Student: The target is the THUMP domain of tRNA sulfurtransferase from Aliivibrio salmonicida.

Target sequence: NQVLTAVTHTPGIHHTLEVKQTAFADMHDIYEQCLEMNREIIEGKTFCVRVKRRGTHPFTSIELERYVGGGLNQAVESAKVKLKNPDVTVKFEVENEKLNLVIAR

Starting minibinder: GPYPVDVQIYEKGGTYIINAFFNERKLRAMSSERERSRFRRRVVERIARIFEEFGLPYEIVEIDVN

This is the structural model for those sequences.
Amino acid sequence: NQVLTAVTHTPGIHHTLEVKQTAFADMHDIYEQCLEMNREIIEGKTFCVRVKRRGTHPFTSIELERYVGGGLNQAVESAKVKLKNPDVTVKFEVENEKLNLVIAR
Amino acid sequence: GPYPVDVQIYEKGGTYIINAFFNERKLRAMSSERERSRFRRRVVERIARIFEEFGLPYEIVEIDVN
């Protein structure tokens, strides 16, 4: 992504993330949105799920990671969970009422 | 050099929203208030120039974090 690369090369910038920001209802809804975005990317590959969470929710970061990771593993037959050195890291952030799905590069 | 800025970009209604997170602790440790203000302006201006060059509608939001 030429825009993201140019932004990141600005002196002083550490990281640049492109996200799709949406609402969510619950962990299952988050999983469904993650699946839609990442299904093709993880096919035939190993992956892990990483969650950053800010605010108060009826779930922890670990619970959400396991829920989404388990769901993706079940839904995408050719994909396999690998916690160390996976081919793909599926990353998203939950900030209060907002879900930020990180768009893979 | 120090890396006091993180950027998050998303699209809302056809406009790119660019959240620029300025780490106050890192900035205070290495600069005066005047220098921090000039740095902030330079970062914002460079990001704006990039999006203008690519012809992308945008809004930059400056956010201070600790």

Tutor: All structures and binding effects here are computed rather than measured, so they could be mistaken.

Student: Briefly, what does F54->V do to binding?

Tutor: It has no predicted effect. F54, in the binder's second helix, rests against Q2 and V3 in a target helix. The smaller valine gives up Q2 but keeps V3, which binder I50 now touches too. A large ring seems unnecessary here. The starting design remains the template, the best design so far.

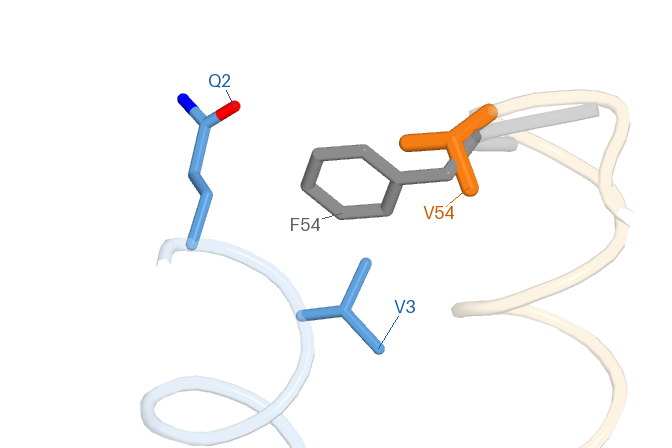
F54->V beside target Q2 and V3, with the old side chain in gray, the new one in orange and target residues in blue. Throughout, dashed lines are the polar contacts of just the one model drawn; only those that persist from model to model count as bonds in the text.

Student: Is the R46->H variant a stronger binder than the template, or a weaker one?

Tutor: Neither; it is predicted to bind equivalently. R46, on the same binder helix, lies against T10 and P11 in a target loop. Histidine loses P11 but stays on T10 and forms a hydrogen bond to it, which may be an even trade. The template keeps arginine.

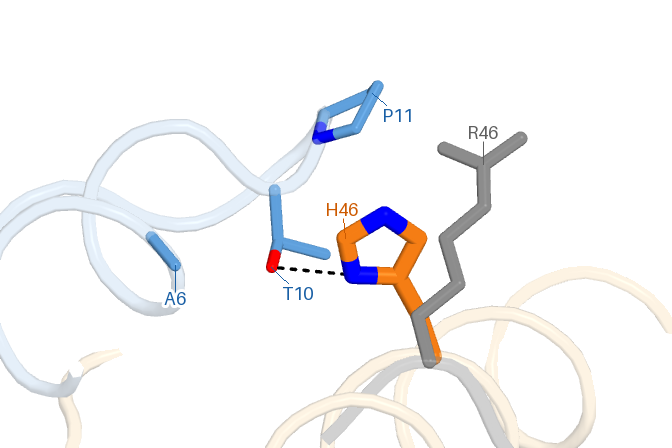
R46->H with target A6, T10 and P11.

Student: Does D6->E favour or disfavour binding?

Tutor: It disfavours binding in the prediction. D6, in the binder's first strand, makes hydrogen bonds to target H14 and the backbone of H15. Glutamate has the same charge but is one carbon longer, and it only grazes target H14, H15 and K52. The longer side chain probably fits this spot poorly, and D6 stays.

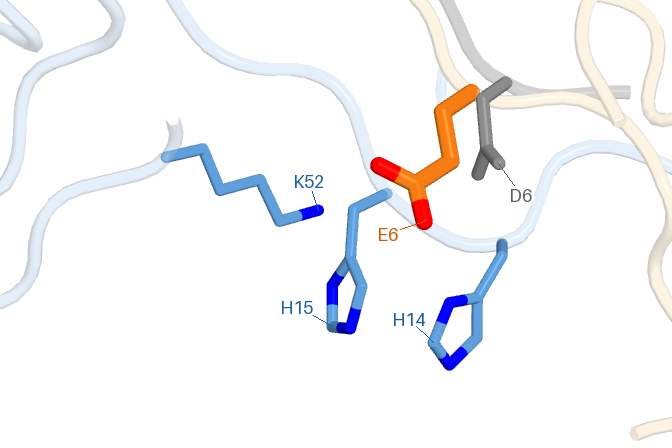
D6->E with target H14, H15 and K52.

Student: What about F39->A and binding?

Tutor: It is predicted to impair it. F39, in the binder's second helix, covers target G12, where the lack of a side chain lets a ring approach the backbone. Alanine makes no lasting contact. Binder R46 gains a hydrogen bond to the backbone of target P11, but binder Y3 and P4 come away from target H14 and G12, and binder Y10 loses its hydrogen bond to target Q21. The ring may help seat its surroundings, and it is retained.

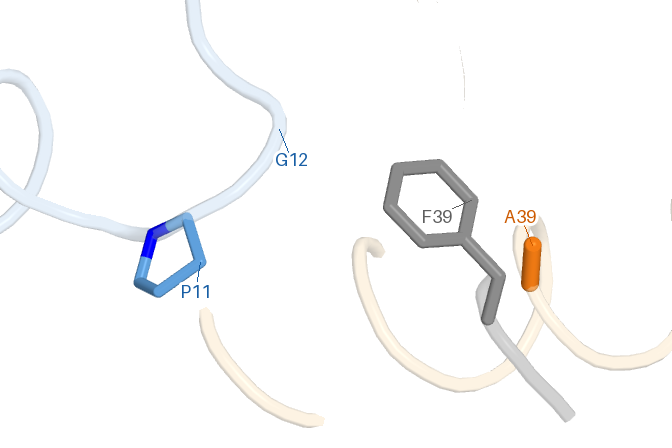
F39->A with target P11 and G12.

Student: Which describes the I47->S variant, stronger or weaker than the template?

Tutor: Much weaker, by the prediction. I47, also in the second helix, sits against I13 in the target's loop. Small, polar serine has no stable contact with the target. The likely cost is the loss of close hydrophobic packing around that isoleucine, so I47 stays.

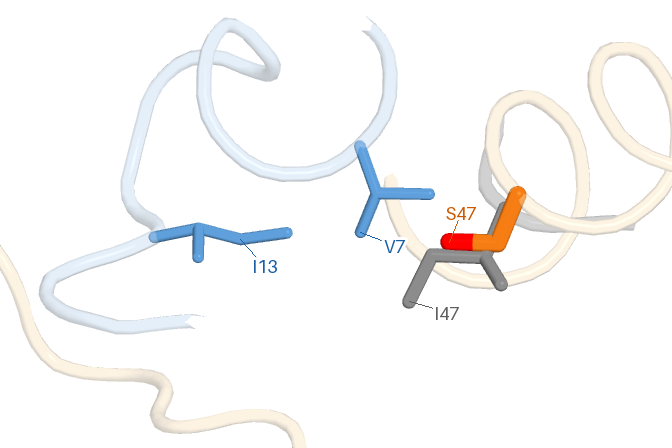
I47->S with target V7 and I13.

Student: Comment on whether Q8->Y favours binding.

Tutor: It is expected to disfavour it. Q8, in the binder's first strand, touches target V19 and forms a hydrogen bond to target E93. Tyrosine keeps these interactions and adds packing against target L17 and E93, so the contacts don't explain the decline. More contact need not mean a better design, and the replacement is dropped.

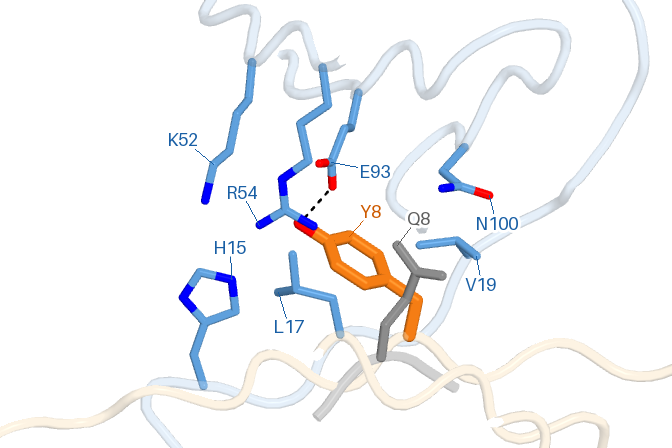
Q8->Y with nearby target residues, including L17, V19 and E93.

Student: Briefly, F51->Q and binding?

Tutor: The prediction is a large impairment. F51, in the binder's second helix, presses on target V3, whereas glutamine hardly reaches it. A polar amide is presumably a poor substitute for a broad nonpolar ring against valine, and the binder's own core may suffer too. F51 is kept.

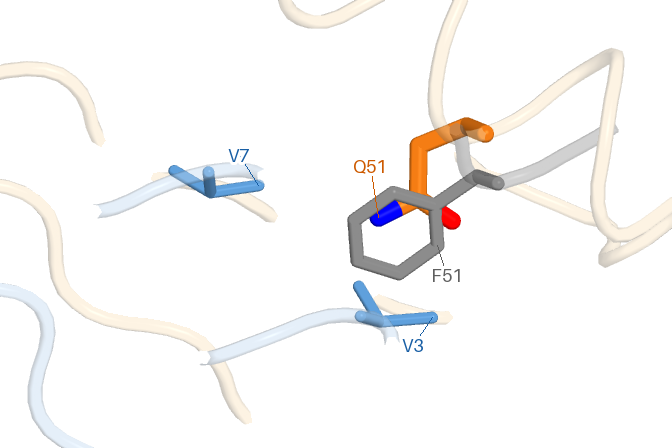
F51->Q with target V3 and V7.

Student: Would the V43->E variant bind more strongly or more weakly than the template?

Tutor: Far more weakly, as modelled. V43 is another second-helix residue lying against target I13. Glutamate loses that contact and merely brushes target T10, P11 and G12. Binder I9 picks up target L4, but that doesn't compensate. A charge with no partner probably sits badly on this hydrophobic patch, so valine remains.

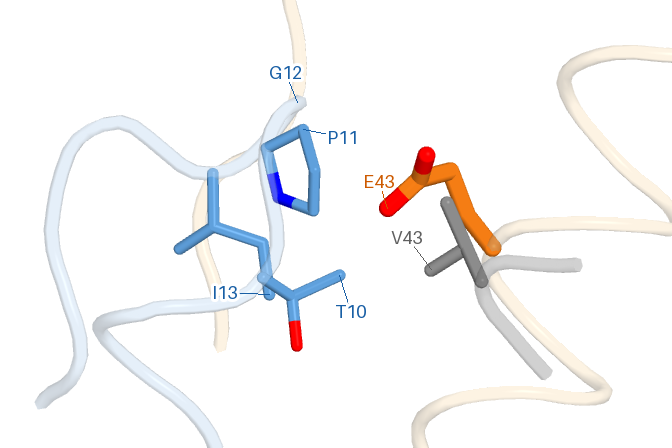
V43->E with target T10, P11, G12 and I13.

Student: Is Q8->R favourable or unfavourable for binding?

Tutor: It is predicted to be favourable. Glutamine's hydrogen bond to target E93 gives way to a salt bridge, and arginine lies along target L17 and E93 instead of V19. Elsewhere, binder F21 meets target E95 and binder V65 meets target R54. The positive charge comes close to target K52, but pairing with E93 plausibly outweighs that repulsion, and neutral tyrosine offers no such pairing. This variant becomes the template.

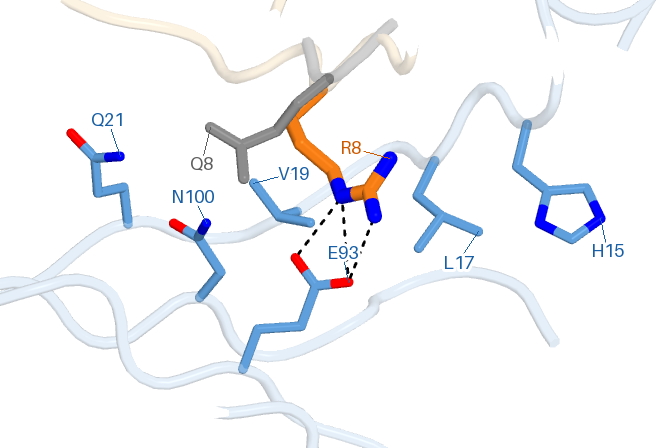
Q8->R with nearby target residues, including L17, V19 and E93.

Student: What does G13->N do to binding?

Tutor: Essentially nothing, in the prediction. Position 13 is in a binder loop, and neither glycine nor asparagine holds a contact with the target. Binder R46 slips off target P11 without evident cost. The template keeps glycine.

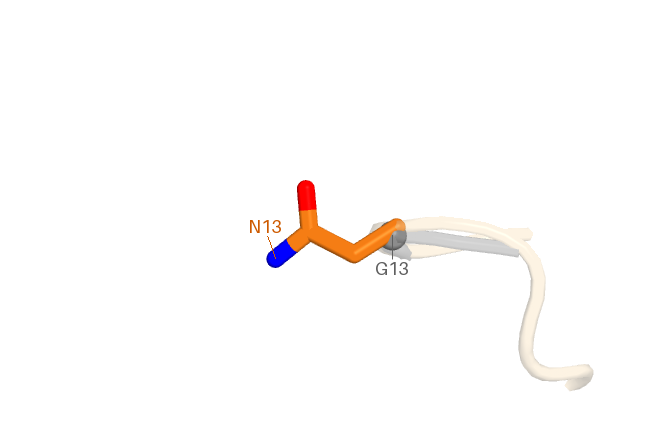
G13->N, with no target residue near enough to be drawn.

Student: Is the I9->Y variant stronger or weaker than the template?

Tutor: It is a stronger predicted binder. In the template, I9 of the first strand contributes backbone hydrogen bonds to target L17 and V19, pairing strand with strand. Tyrosine preserves them and lays its side chain against target T16, L17 and E18. That added coverage probably explains the gain, even though binder V65 leaves target R54. The template now carries Q8->R/I9->Y.

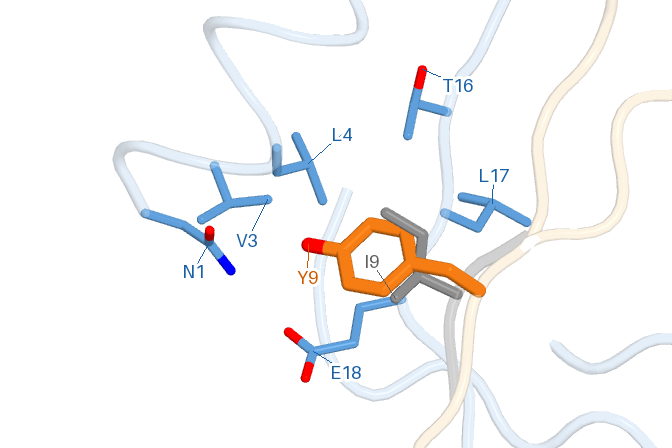
I9->Y with nearby target residues, including T16, L17 and E18.

Student: Comment on whether Y10->R helps or hinders binding.

Tutor: It hinders it, according to the prediction. Y10, next along the binder strand, rests on target V19 and Q21 and forms a hydrogen bond to Q21. Arginine does the same, while binder D6 loses its hydrogen bond to target H14 and binder R46 leaves target P11. The local contacts give no clear reason, though a rigid ring may fit better than a flexible, charged chain. Y10 stays.

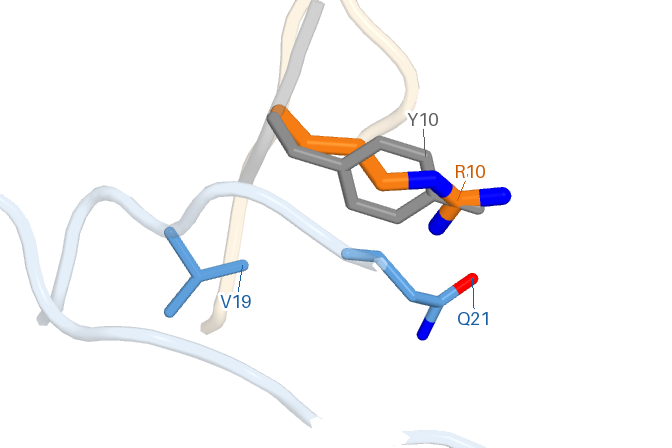
Y10->R with target V19 and Q21.

Student: Briefly, Y16->W and binding?

Tutor: No effect is predicted. Y16, in the binder's second strand, only skims target E18, while the larger tryptophan settles against it. Binder Y9 also gains contact with target V3 and a hydrogen bond to E18. Why these additions bring no benefit is unclear, and the template is unchanged.

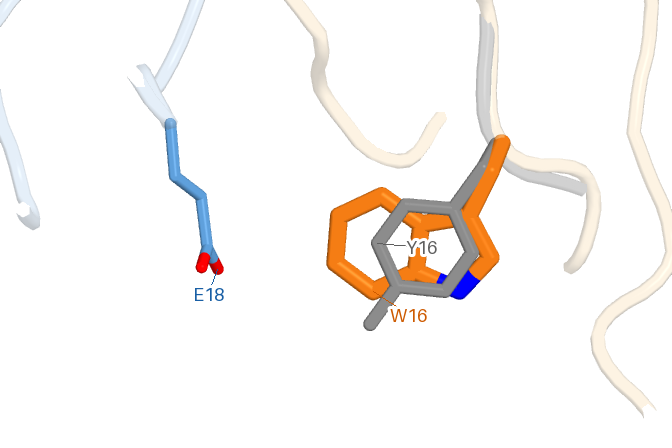
Y16->W with target E18.

Student: Which better describes the I50->L variant, a stronger binder or a weaker one?

Tutor: A weaker one, as computed. I50, in the binder's second helix, fits against A6 and V7 of the target helix. Leucine touches the same residues, and binder Y9 gains target V3, so no lost contact accounts for the result. The side chains are equal in size but branch differently, which suggests that shape matters here. Isoleucine is retained.

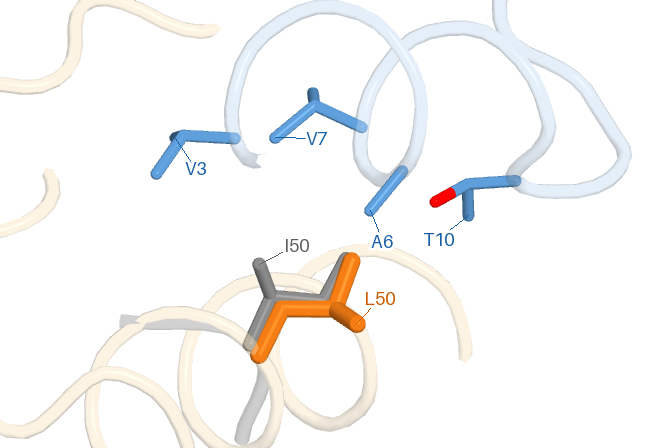
I50->L with target V3, A6, V7 and T10.

Student: Does D6->A favour or disfavour binding?

Tutor: It is predicted to do neither. Alanine gives up aspartate's hydrogen bonds to target H14 and H15 and simply rests on H14. Binder Y9 also loses its packing on target L17, and binder R46 on target P11. Those hydrogen bonds thus look dispensable, so glutamate's penalty more likely comes from accommodating a longer charged chain. The template keeps D6.

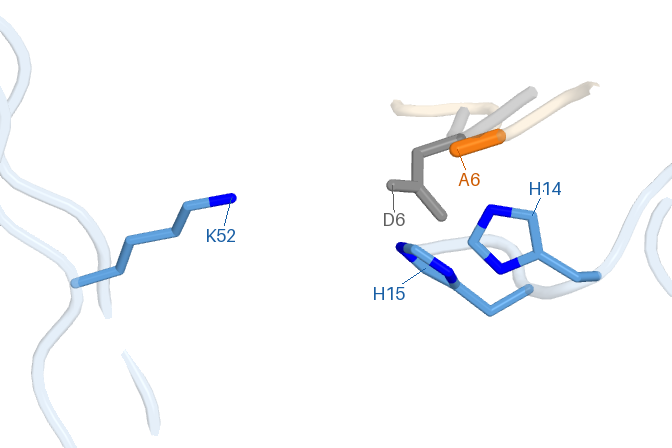
D6->A with target H14, H15 and K52.

Student: And R46->S, what happens to binding?

Tutor: No real change is expected. Serine loses arginine's packing on target T10 and P11, keeping only a faint touch on T10, while binder V65 regains target R54. With histidine also tolerated, this position appears to contribute little. R46 remains.

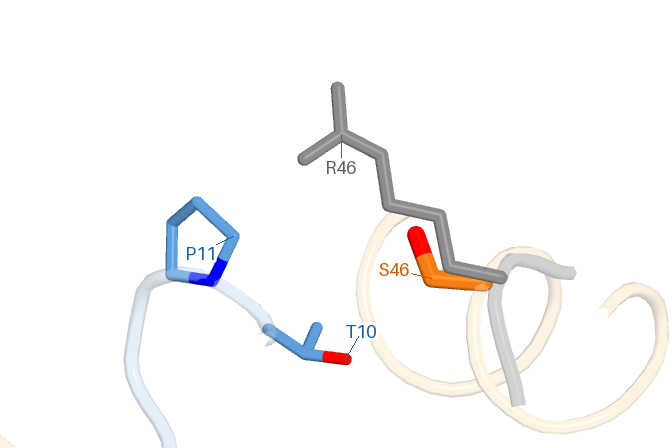
R46->S with target T10 and P11.

Student: With F54->V made on the current template, is the variant stronger or weaker?

Tutor: Neither; its predicted binding is again equivalent. Valine lets go of target Q2 and holds target V3, which binder I50 also reaches. The strand replacements seem to leave this helix position just as tolerant, and F54 stays.

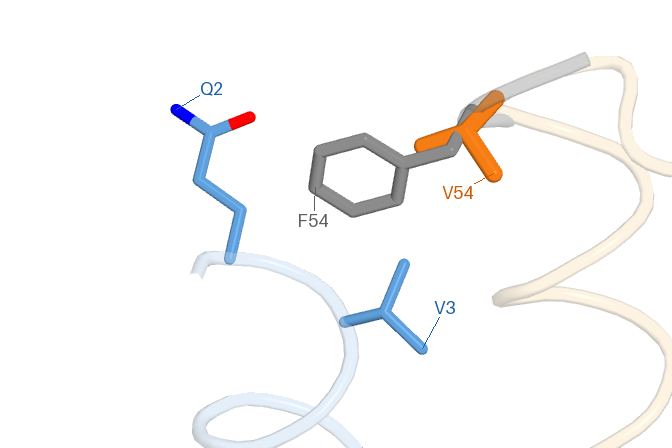
F54->V in the current template, with target Q2 and V3.

Student: Which design comes out best overall?

Tutor: The Q8->R/I9->Y variant, which is predicted to bind better than the starting design and has a confidently modelled interface.

Final sequence: GPYPVDVRYYEKGGTYIINAFFNERKLRAMSSERERSRFRRRVVERIARIFEEFGLPYEIVEIDVN

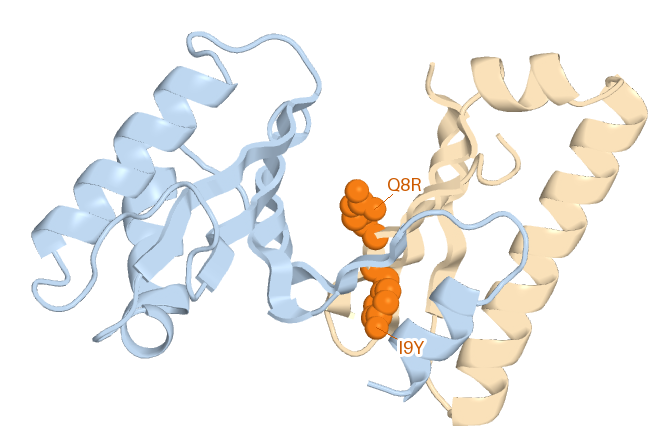
The final complex, with the target in pale blue, the binder in pale orange and the side chains that differ from the start as orange spheres.

Student: So what does this target want from a binder?

Tutor: The predictions favor a strand that pairs with the target's backbone, alongside a helix that covers its hydrophobic patch. In the strand, binder V5, V7 and Y9 make backbone hydrogen bonds along the target stretch from G12 to V19. The preferred side chains are arginine at position 8 to pair with target E93, tyrosine at 9 to cover target T16 to E18, and tyrosine at 10 against target V19 and Q21. Position 6 accepts a short residue, aspartate or alanine.

In the helix, the predictions favor nonpolar side chains: F39 over target G12, V43 and I47 against target I13, I50 against target A6 and V7, and F51 on target V3. Binder positions 13, 16, 46 and 54 tolerate the replacements tried, without gaining from them.

Above all, avoid polar or charged residues at binder positions 43, 47 and 51, where the predicted losses are largest. The predictions also argue against alanine at 39, leucine at 50, glutamate at 6, tyrosine at 8 and arginine at 10.